# Reshaping an antibody interface with a DUF4258 protein

The target is a DUF4258 domain-containing protein from Desulfurococcaceae, possibly just one domain of it. The binder is an antibody Fv with a heavy chain (HC) and a light chain (LC). All structures and binding outcomes here are computed rather than measured.

Target sequence: MKIRYTLHALERIHQRGIAKELVEECIRNPDRDEKLEYAHRCIKKLNDMVLIVIYRKDNDSIMILTAFKSTKSINIYRIAAFTY

Starting design: VH: QVQLTESGPGLVAPSQSLSITCTVSGFSLTSSTVHWVRQPPGKGLEWLVVISPSGIELYNSALKSRLSISKDNSKSQVFLKMNSLQTDDTAMYYCARDDDGGYWGQGTTLTVSS VL: DIELTQSPATLSVTPGDSVSLSCRASQSVFNYLHWYQQKSHESPRLLIKYASQSLSGIPSRFSGSGSGTDFTLSINSVETEDFGMYFCQQTAFEEFTFGGGTKLEIK

In silico complex, binder last:
């Protein structure tokens, strides 16, 4: 499994202070991983926050589109119909 | 009106360093990504390097040891440096913004010759 | 790294013909594939972004299709001003590779 980043994703994780290692840990060991209409959403709990990673997958290739942290609890049992 | 203009030395001897400047207008370097691309005479386009609004730098891996990019947001300038020039570095050098519409400068020619 | 192979290398046509130019990626670039035109002694011009998105100011005879590894630029009814070089570029990953180009020339 090869994980690669768009320039947009690199810009976002830099601006938001999110380490690549943390993003990749979410991909490998998510608390939730959900298929959206055009992407996947990976969710990992981190102390007082959740890490959310949006990515695309094609065979063995994973392309990270964005990542962000949220203090709001996202209902990980309900599929949300929204785009990032 | 978006505009990019390259300026460089024109002629440089082998083993020396290249410094070229891209001066931009009509947009902010804090909101747009700028690339450097070169084209040897009669050949195709070779992507060199990019700098993002927040300063993320991505390099052509074959050239990374010889390249550096930087910018001065307040002067609206992007700088390309390339070390250890050889004759096969002779090319047209372009800066470009590939957001909306794909804006390119006219290019500046670099000739590497004794 | 990702290689982009363009074919044919040269395409000789008569104005009015419809043509297709191919770009193949060595691995999936999703829809992060862009097409450029370069006429003699000019800077490249962006024709199509993200495989198939049209741009303001580009004639409607230019269209793009494909995703993943196989991409096509189509020119419906080639005009004399269309002769020149065509390049594909991928921006899916951390290196923004160009293809080798296709020369479109008058027969």
């Amino acid at each position: 499994m090869k994980i690669r980043y768009t320039l947009h994703a690199l810009e976002r994780i830099h601006q938001r202070g999110i380490a690549k290692e943390l993003v990749e840990e979410c991909i490998r060991n998510p608390d939730r991983d959900e298929k959206l209409e055009y992407a996947h959403r990976c969710i990992k709990k981190l102390n007082d926050m959740v890490l959310i990673v949006i990515y695309r997958k094609d065979n063995d290739s994973i392309m990270i589109l964005t990542a962000f942290k949220s203090t709001k609890s996202i209902n990980i049992y309900r599929i949300a119909a929204f785009t990032y | 009106q978006v505009q990019l203009t390259e300026s460089g030395p024109g002629l440089v001897a082998p083993s020396q360093s290249l410094s070229i400047t891209c001066t931009v207008s009509g947009f902010s370097l804090t909101s747009s990504t700028v690339h450097w691309v070169r084209q040897p005479p009669g050949k195709g386009l070779e992507w060199l390097v990019v700098i993002s609004p927040s300063g993320i730098e991505l390099y052509n891996s074959a050239l990374k040891s010889r390249l550096s990019i930087s910018k001065d947001n307040s002067k609206s300038q992007v700088f390309l440096k390339m070390n250890s020039l050889q004759t096969d570095d002779t090319a047209m050098y372009y800066c470009a913004r590939d957001d909306d519409g794909g804006y390119w400068g006219q290019g500046t020619t670099l000739t590497v010759s004794s | 790294d990702i290689e982009l192979t363009q074919s044919p290398a040269t395409l000789s046509v008569t104005p009015g013909d419809s043509v297709s130019l191919s770009c193949r990626a060595s691995q999936s670039v999703f829809n992060y594939l862009h097409w450029y035109q370069q006429k003699s002694h000019e800077s490249p011009r962006l024709l199509i972004k993200y495989a198939s998105q049209s741009l303001s100011g580009i004639p409607s005879r230019f269209s793009g299709s494909g995703s993943g590894t196989d991409f096509t630029l189509s020119i419906n009814s080639v005009e004399t001003e269309d002769f020149g070089m065509y390049f594909c570029q991928q921006t899916a990953f951390e290196e923004f590779t160009f293809g080798g180009g296709t020369k479109l020339e008058i027969k």

Numbering runs sequentially along each chain. Binder residues carry HC or LC, and unprefixed residues belong to the target.

The heavy chain sits against a target helix. HC Thr33 in CDR-H1 touches Leu7, while CDR-H2 covers Leu7, Leu10 and His14 and hydrogen-bonds to Glu11. The light chain's CDR-L1 lies across strand residues Arg56, Lys57, Asp58 and Met63, and CDR-L3 reaches Arg4, Leu7, Leu10, Lys20 and Met63. This design is the current lead until a trial improves on it.

## Trial 1: HC p.Ile56Pro/LC p.Ser28Thr/LC p.Asn31Phe

Predicted affinity after these replacements is sharply reduced. In the lead, HC Ile56 covers Leu7, Leu10 and His14, while LC Ser28 and LC Asn31 hydrogen-bond to Asp58 and Arg56. The variant cannot be placed reliably. Proline may distort CDR-H2, and phenylalanine cannot reproduce asparagine's hydrogen bond, but the effects are inseparable.

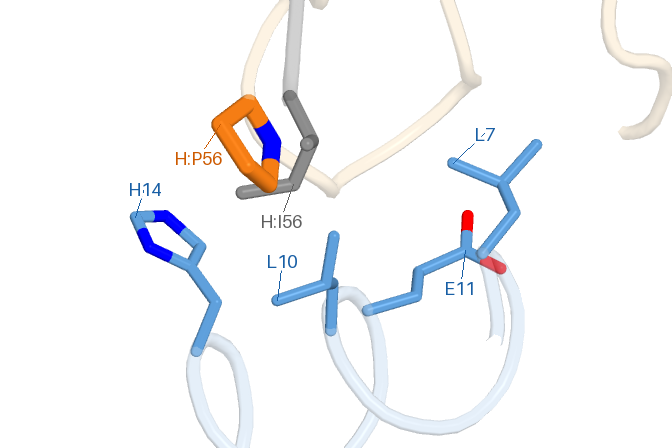
HC p.Ile56Pro near Leu7, Leu10, Glu11 and His14, with the old side chain gray, the new one orange and target residues blue. Each close-up shows one of several predicted models, with close polar atoms joined by dashes; the description keeps to bonds found in a majority of the models.

## Trial 2: HC p.Pro53Asp/LC p.Phe30Ile/LC p.Phe96Glu

This variant is predicted to bind far less strongly than the current lead, and its position is uncertain. HC Pro53 grazes Glu11, so aspartate there risks repulsion. LC Phe30 spans Arg56, Lys57, Asp58 and Met63, which isoleucine may cover poorly. At LC Phe96, a charge replaces a ring that rests against nonpolar Leu7.

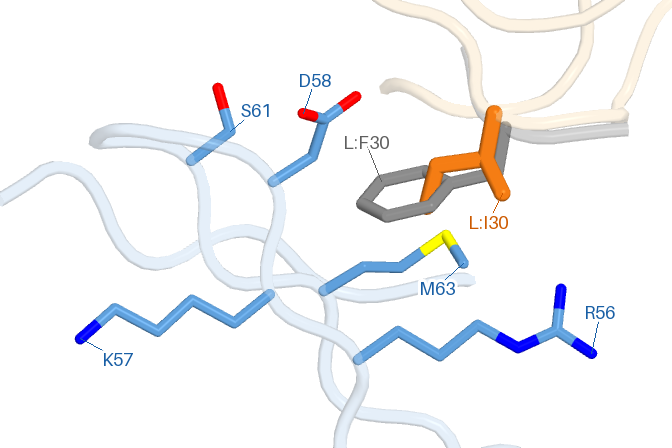
LC p.Phe30Ile, overlaid on the earlier design's pose, near Arg56, Lys57, Asp58 and Met63.

## Trial 3: LC p.Tyr32Leu/LC p.Ala92Phe

Under this pair, the modelled interaction is heavily disfavoured. LC Tyr32 normally lies against Thr6 and Met63, and LC Ala92 brushes those residues and Tyr5. No dependable arrangement emerges. Removing one ring and inserting another where only a methyl group sat may spoil the fit.

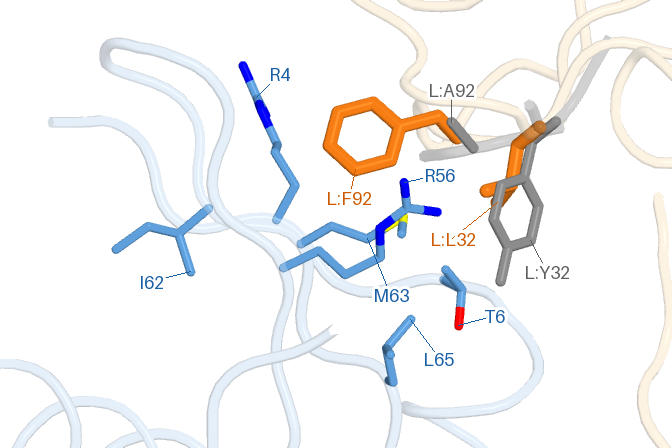
LC p.Tyr32Leu/LC p.Ala92Phe near Arg4, Thr6 and Met63.

## Trial 4: HC p.Leu58Val/LC p.Tyr32Phe

The computed effect is unfavourable for binding. Shorter HC Val58 only skims Leu7 and Leu10, and HC Ile56 also loses Leu7. LC Phe32 keeps the tyrosine's contacts with Thr6 and Met63, and LC Glu94 gains a backbone hydrogen bond to Tyr5. Thinner helix coverage could explain the decline, though the missing hydroxyl may also matter.

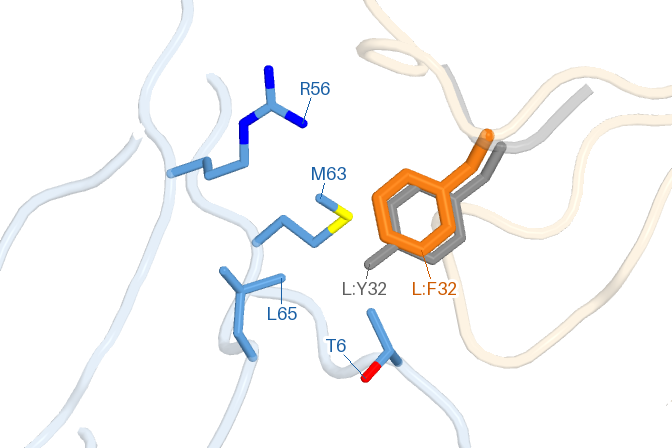
LC p.Tyr32Phe near Thr6, Arg56, Met63 and Leu65.

## Trial 5: HC p.Ile56Phe/LC p.Phe96Ile

Per the model, these replacements probably lower affinity. HC Phe56 adds Glu11 to its contacts, but LC Ile96 no longer holds Leu7. HC Ser54 loses its backbone hydrogen bond to Glu11, and LC Tyr32 leaves Thr6. These losses apparently outweigh the gains, which include a backbone bond between LC Glu94 and Tyr5.

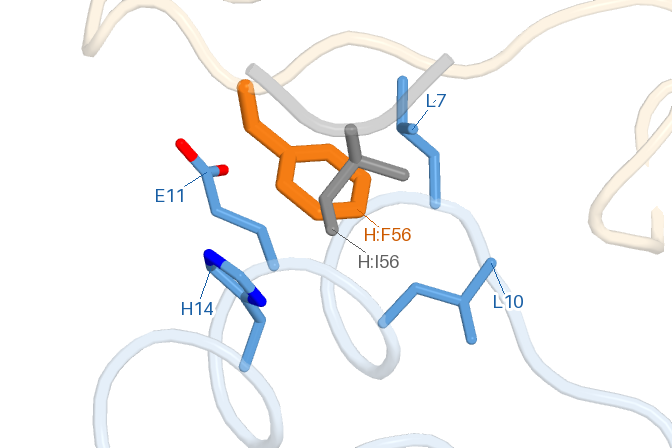
HC p.Ile56Phe near Leu7, Leu10, Glu11 and His14.

## Trial 6: LC p.Phe93Gln/LC p.Glu94Trp

Predicted affinity after this CDR-L3 pair is reduced. LC Gln93 keeps Arg4 but drops Met63. LC Trp94 gives up glutamate's Leu10 contact and Lys20 salt bridge without finding a stable partner. HC Ile56 and HC Leu58 both lose Leu7, suggesting that the disturbance spreads across chains.

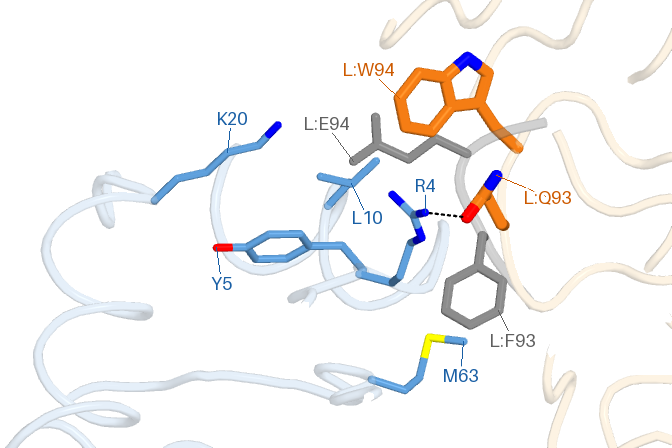
LC p.Phe93Gln/LC p.Glu94Trp near Arg4, Leu10, Lys20 and Met63.

## Trial 7: HC p.Ser54Arg/LC p.Asn31Gln

It seems from the model that this variant binds less strongly than the current lead. HC Arg54 keeps the backbone bond to Glu11 and adds a salt bridge, but also approaches positively charged Arg12. LC Gln31 preserves the Arg56 hydrogen bond, while LC Tyr32 loses Thr6. Repulsion may offset the new bridge, so always check a charged partner's neighbours.

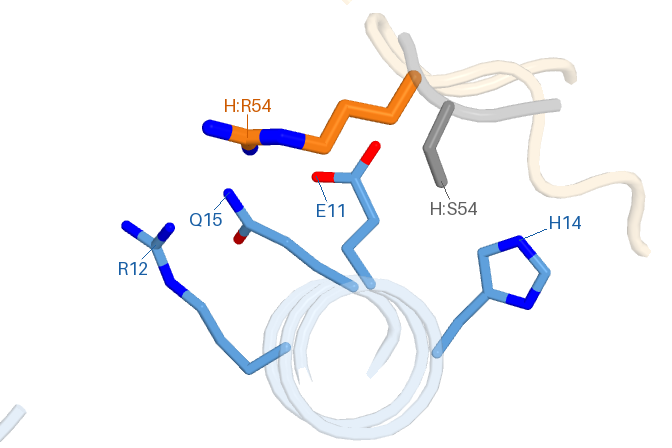
HC p.Ser54Arg near Glu11, Arg12, His14 and Gln15.

## Trial 8: HC p.Ser54Asp/LC p.Tyr32Gly/LC p.Phe96Pro

Under this combination, the predicted interaction is strongly disfavoured, with no trustworthy placement. Aspartate puts a negative charge where HC Ser54 hydrogen-bonds to Glu11. The other replacements remove the rings facing Thr6, Met63 and Leu7. Any of these could be damaging.

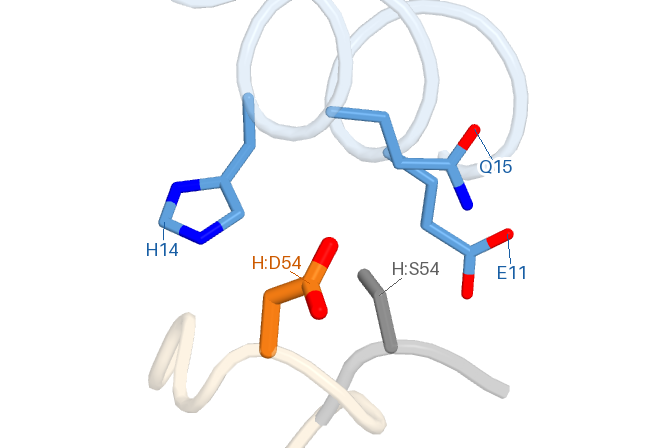
HC p.Ser54Asp near Glu11, His14 and Gln15.

## Trial 9: LC p.Ser28Glu/LC p.Asn31Tyr/LC p.Glu94Val

The computed effect on binding is very unfavourable, and the complex is poorly defined. Glutamate may repel Asp58, the hydrogen-bond partner of LC Ser28. Tyrosine is much bulkier than LC Asn31, which bonds to Arg56, and valine cannot reproduce LC Glu94's salt bridge with Lys20.

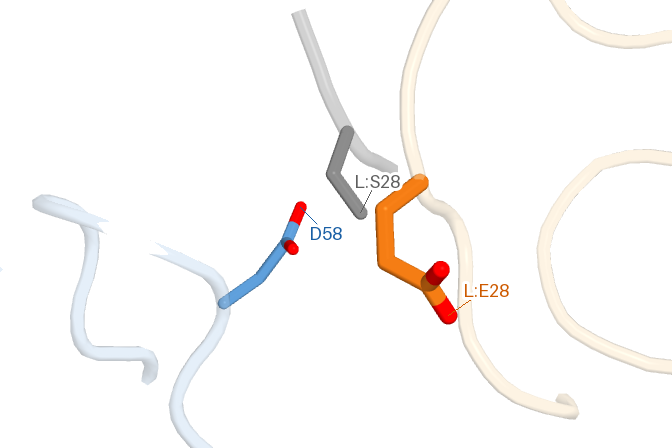
LC p.Ser28Glu beside Asp58.

## Trial 10: LC p.Ala92Leu/LC p.Phe96Val

Per the model, this pair probably lowers affinity greatly, leaving no reliable structure to inspect. Leucine may crowd the space between LC Ala92 and Tyr5, Thr6 and Met63. Valine, meanwhile, has less reach than LC Phe96 toward Leu7.

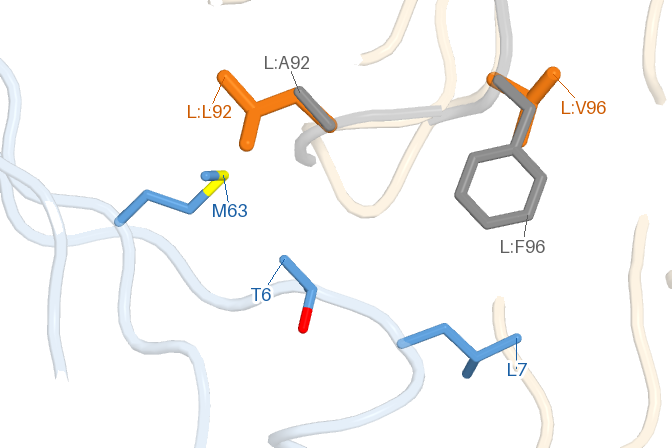
LC p.Ala92Leu/LC p.Phe96Val, overlaid on the earlier design's pose, near Thr6, Leu7 and Met63.

## Trial 11: LC p.Ser28Lys/LC p.Tyr32Thr

Expected affinity after these CDR-L1 replacements is reduced. LC Lys28 trades serine's hydrogen bond to Asp58 for a salt bridge. LC Thr32, however, makes no lasting contact where tyrosine covered Thr6 and Met63. An exposed salt bridge may be poor compensation for that packing.

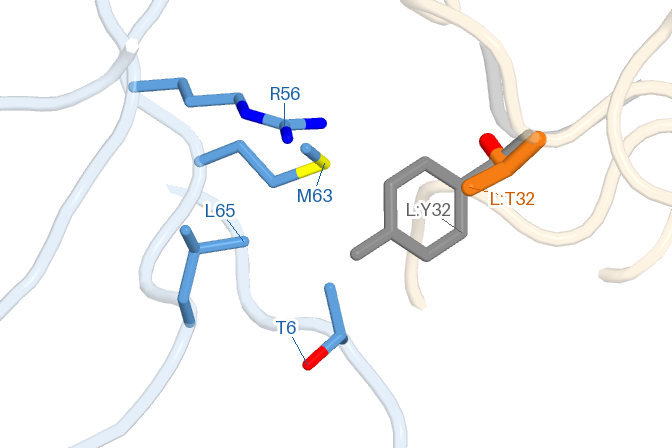
LC p.Tyr32Thr near Thr6, Arg56, Met63 and Leu65.

## Trial 12: HC p.Thr33Met/HC p.Leu58Met/LC p.Phe93Asp

This variant is predicted to bind about as strongly as the current lead, which stays. HC Met33 extends beyond Leu7 to His8 and Glu11, but HC Met58 loses Leu10 and HC Ile56 loses Leu7. LC Asp93 leaves Met63 and only brushes Arg4 and Tyr5. CDR-L1 gains contacts with Lys2, Arg4 and Ser61, so gains and losses plausibly cancel.

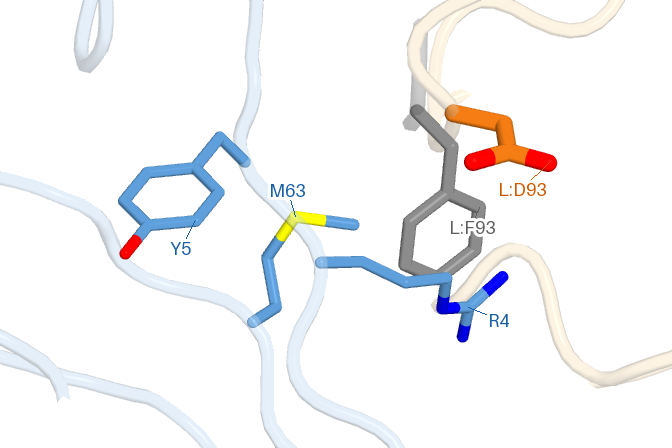
LC p.Phe93Asp near Arg4, Tyr5 and Met63.

## Trial 13: LC p.Ala92Ser/LC p.Phe93Met

Under this pair, the modelled interaction is favoured. LC Ser92 stays small and adds a light touch on Arg4, while LC Met93 keeps Arg4 and releases Met63. Nearby, LC Ser28 gains a backbone hydrogen bond to Arg4, and LC Phe30 reaches Ser61. A slimmer, flexible side chain may help CDR-L1 settle, though neither replacement is tested alone. Both enter the current lead.

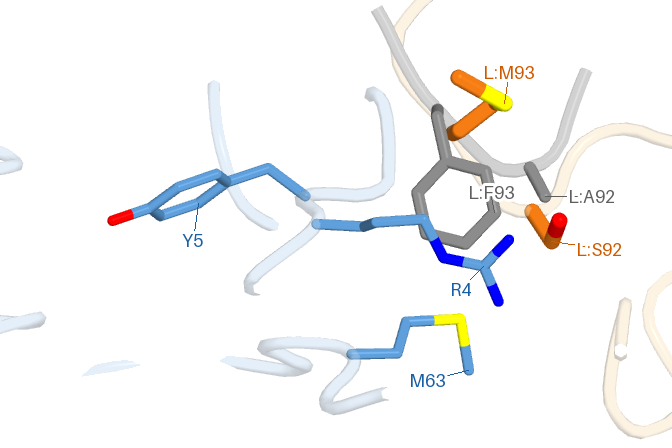
LC p.Ala92Ser/LC p.Phe93Met near Arg4, Tyr5 and Met63.

## Trial 14: LC p.Ser28Thr/LC p.Thr91Ser

The computed effect is favourable for binding, and both replacements are carried forward. LC Thr28 preserves serine's hydrogen bonds to Arg4 and Asp58, and LC Ser91 grazes Thr6 as threonine did. LC Glu94 gains a backbone bond to Tyr5, but that also appeared in trials 4 and 5, so the contacts explain little. The same LC p.Ser28Thr featured in trial 1, showing how accompanying replacements can mask a tolerated one.

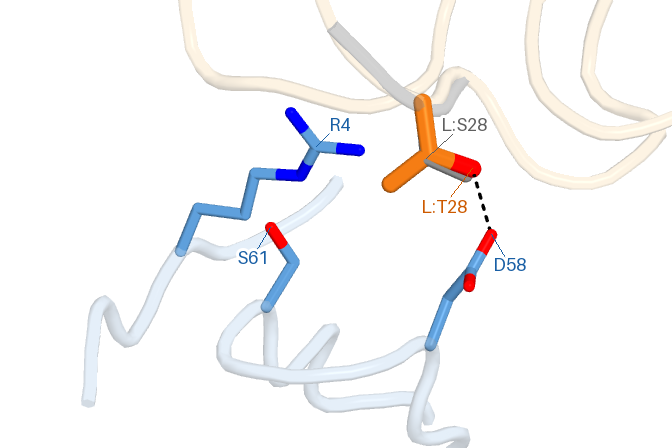
LC p.Ser28Thr near Arg4, Asp58 and Ser61.

## Trial 15: HC p.Thr33Ser/LC p.Glu94Ile/LC p.Phe96Tyr

Per the model, this combination probably boosts affinity, and it becomes the current lead. HC Ser33 only brushes Leu7, as threonine does by this stage. LC Ile94 gives up the Lys20 salt bridge, the Tyr5 backbone bond and Leu10. LC Tyr96 loosens its contact with Leu7, HC Ile56 loses it, and HC Leu58 leaves both Leu7 and Leu10.

In exchange, HC Asp98 in CDR-H3 meets Leu7, and LC Gln27 and LC Ser92 hydrogen-bond to Arg4. The benefit may come from this resettling, since the replaced residues gain no contacts themselves.

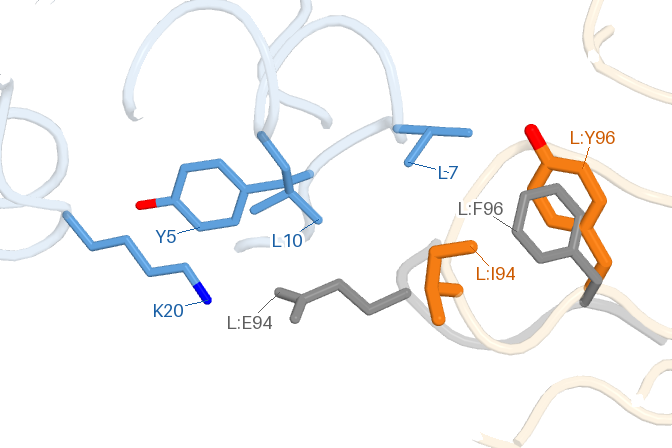
LC p.Glu94Ile/LC p.Phe96Tyr near Tyr5, Leu7, Leu10 and Lys20.

## Trial 16: HC p.His35Gln/LC p.Phe30Tyr

Predicted affinity after this pair is greatly reduced. HC Gln35 loses histidine's faint contact with Leu7, and HC Asp98 comes off Leu7 too. LC Tyr30 hydrogen-bonds to Ser61 but no longer packs against it or Lys57. The hydroxyl may shift the ring, or HC His35 may support neighbouring loops. The contacts alone hardly explain so large a drop.

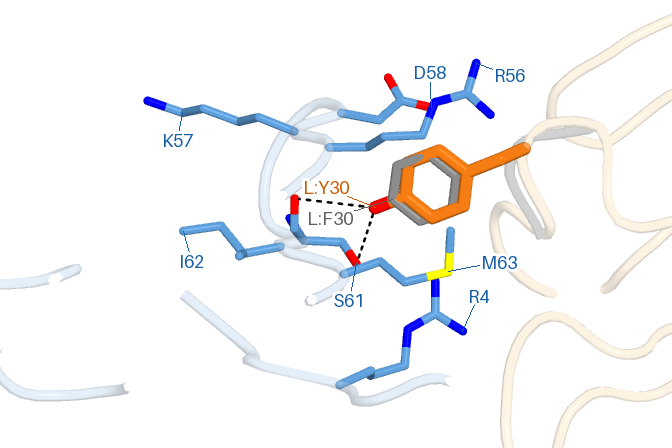
LC p.Phe30Tyr near Arg56, Lys57, Asp58, Ser61 and Met63.

## Trial 17: HC p.Ser54Asn/LC p.Phe30Tyr/LC p.Ser92Glu

It seems from the model that this variant binds far less strongly than the current lead, with no convincing placement. In the lead, HC Ser54 hydrogen-bonds to Glu11 and His14, and LC Ser92 to Arg4. Larger side chains may fit neither site, even though glutamate complements arginine's charge. LC Tyr30 again accompanies a large decline, but is not isolated.

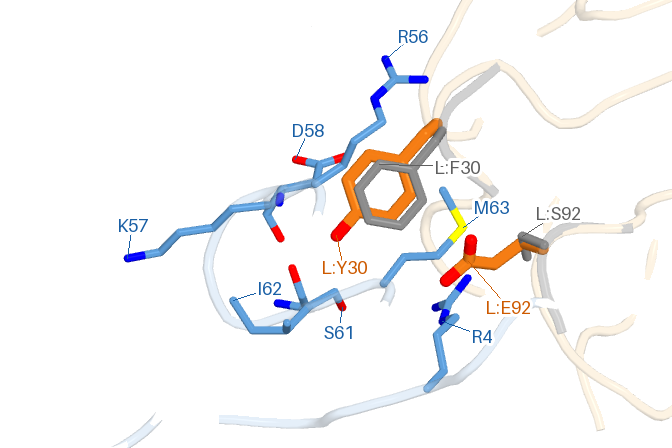
LC p.Phe30Tyr/LC p.Ser92Glu, overlaid on the earlier design's pose, near Arg4, Arg56, Ser61 and Met63.

## Trial 18: LC p.Gln27Leu/LC p.Thr28Asn

Under this pair, the predicted interaction is disfavoured. LC Leu27 lacks glutamine's amide and loses the Arg4 hydrogen bond, a plausible cause. LC Asn28 keeps threonine's bonds to Arg4 and Asp58. LC Tyr32 gains Leu65, while LC Phe30 loses Ser61.

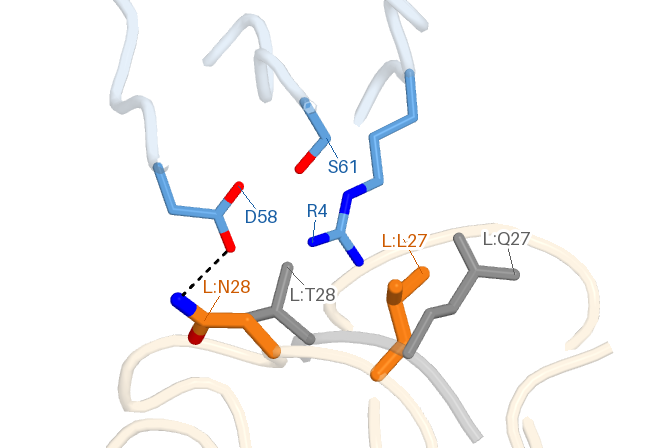
LC p.Gln27Leu/LC p.Thr28Asn near Arg4, Asp58 and Ser61.

## The final design

The best design comes from trial 15. It carries HC p.Thr33Ser and LC p.Ser28Thr/p.Thr91Ser/p.Ala92Ser/p.Phe93Met/p.Glu94Ile/p.Phe96Tyr. It is predicted to bind far better than the start, with a confidently modelled interface.

Final sequence: VH: QVQLTESGPGLVAPSQSLSITCTVSGFSLTSSSVHWVRQPPGKGLEWLVVISPSGIELYNSALKSRLSISKDNSKSQVFLKMNSLQTDDTAMYYCARDDDGGYWGQGTTLTVSS VL: DIELTQSPATLSVTPGDSVSLSCRASQTVFNYLHWYQQKSHESPRLLIKYASQSLSGIPSRFSGSGSGTDFTLSINSVETEDFGMYFCQQSSMIEYTFGGGTKLEIK

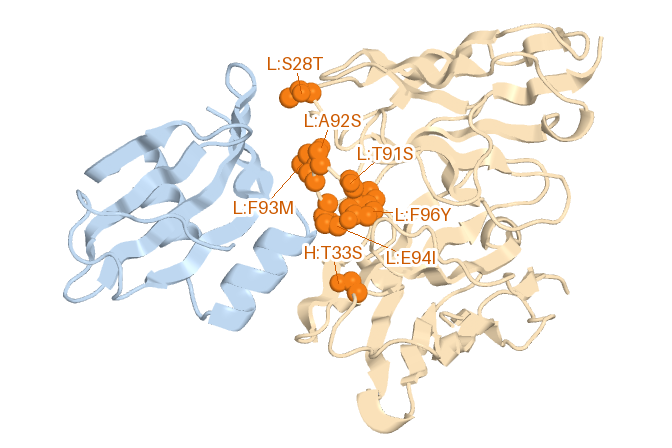
The final complex, with the target pale blue, the binder pale orange and side chains that differ from the start as orange spheres.

## What this target wants from a binder

On the strands, the predictions favour phenylalanine at LC 30, covering Arg56, Lys57, Asp58, Ser61 and Met63, and tyrosine at LC 32 against Thr6 and Met63. Polar partners surround these rings: LC Gln27, LC Ser92 and the LC Thr28 backbone for Arg4, the LC Thr28 side chain for Asp58, and LC Asn31 for Arg56. Flexible LC Met93 also rests against Arg4.

On the helix, they favour small hydroxyl side chains at HC 52 and HC 54 for Glu11, with HC Pro53 alongside and HC Ile56 over Leu10 and His14. HC Val50 and HC Asp98 cover Leu7, and an aromatic ring nearby at LC 96 is preferred. The Lys20 salt bridge appears dispensable.

The predictions discourage bulk at LC 92, nonaromatic residues at LC 96, replacing LC Phe30, LC Tyr32 or HC Ser54, and acidic side chains facing Glu11 or Asp58. Because every trial combines replacements, these are patterns across variants rather than isolated effects.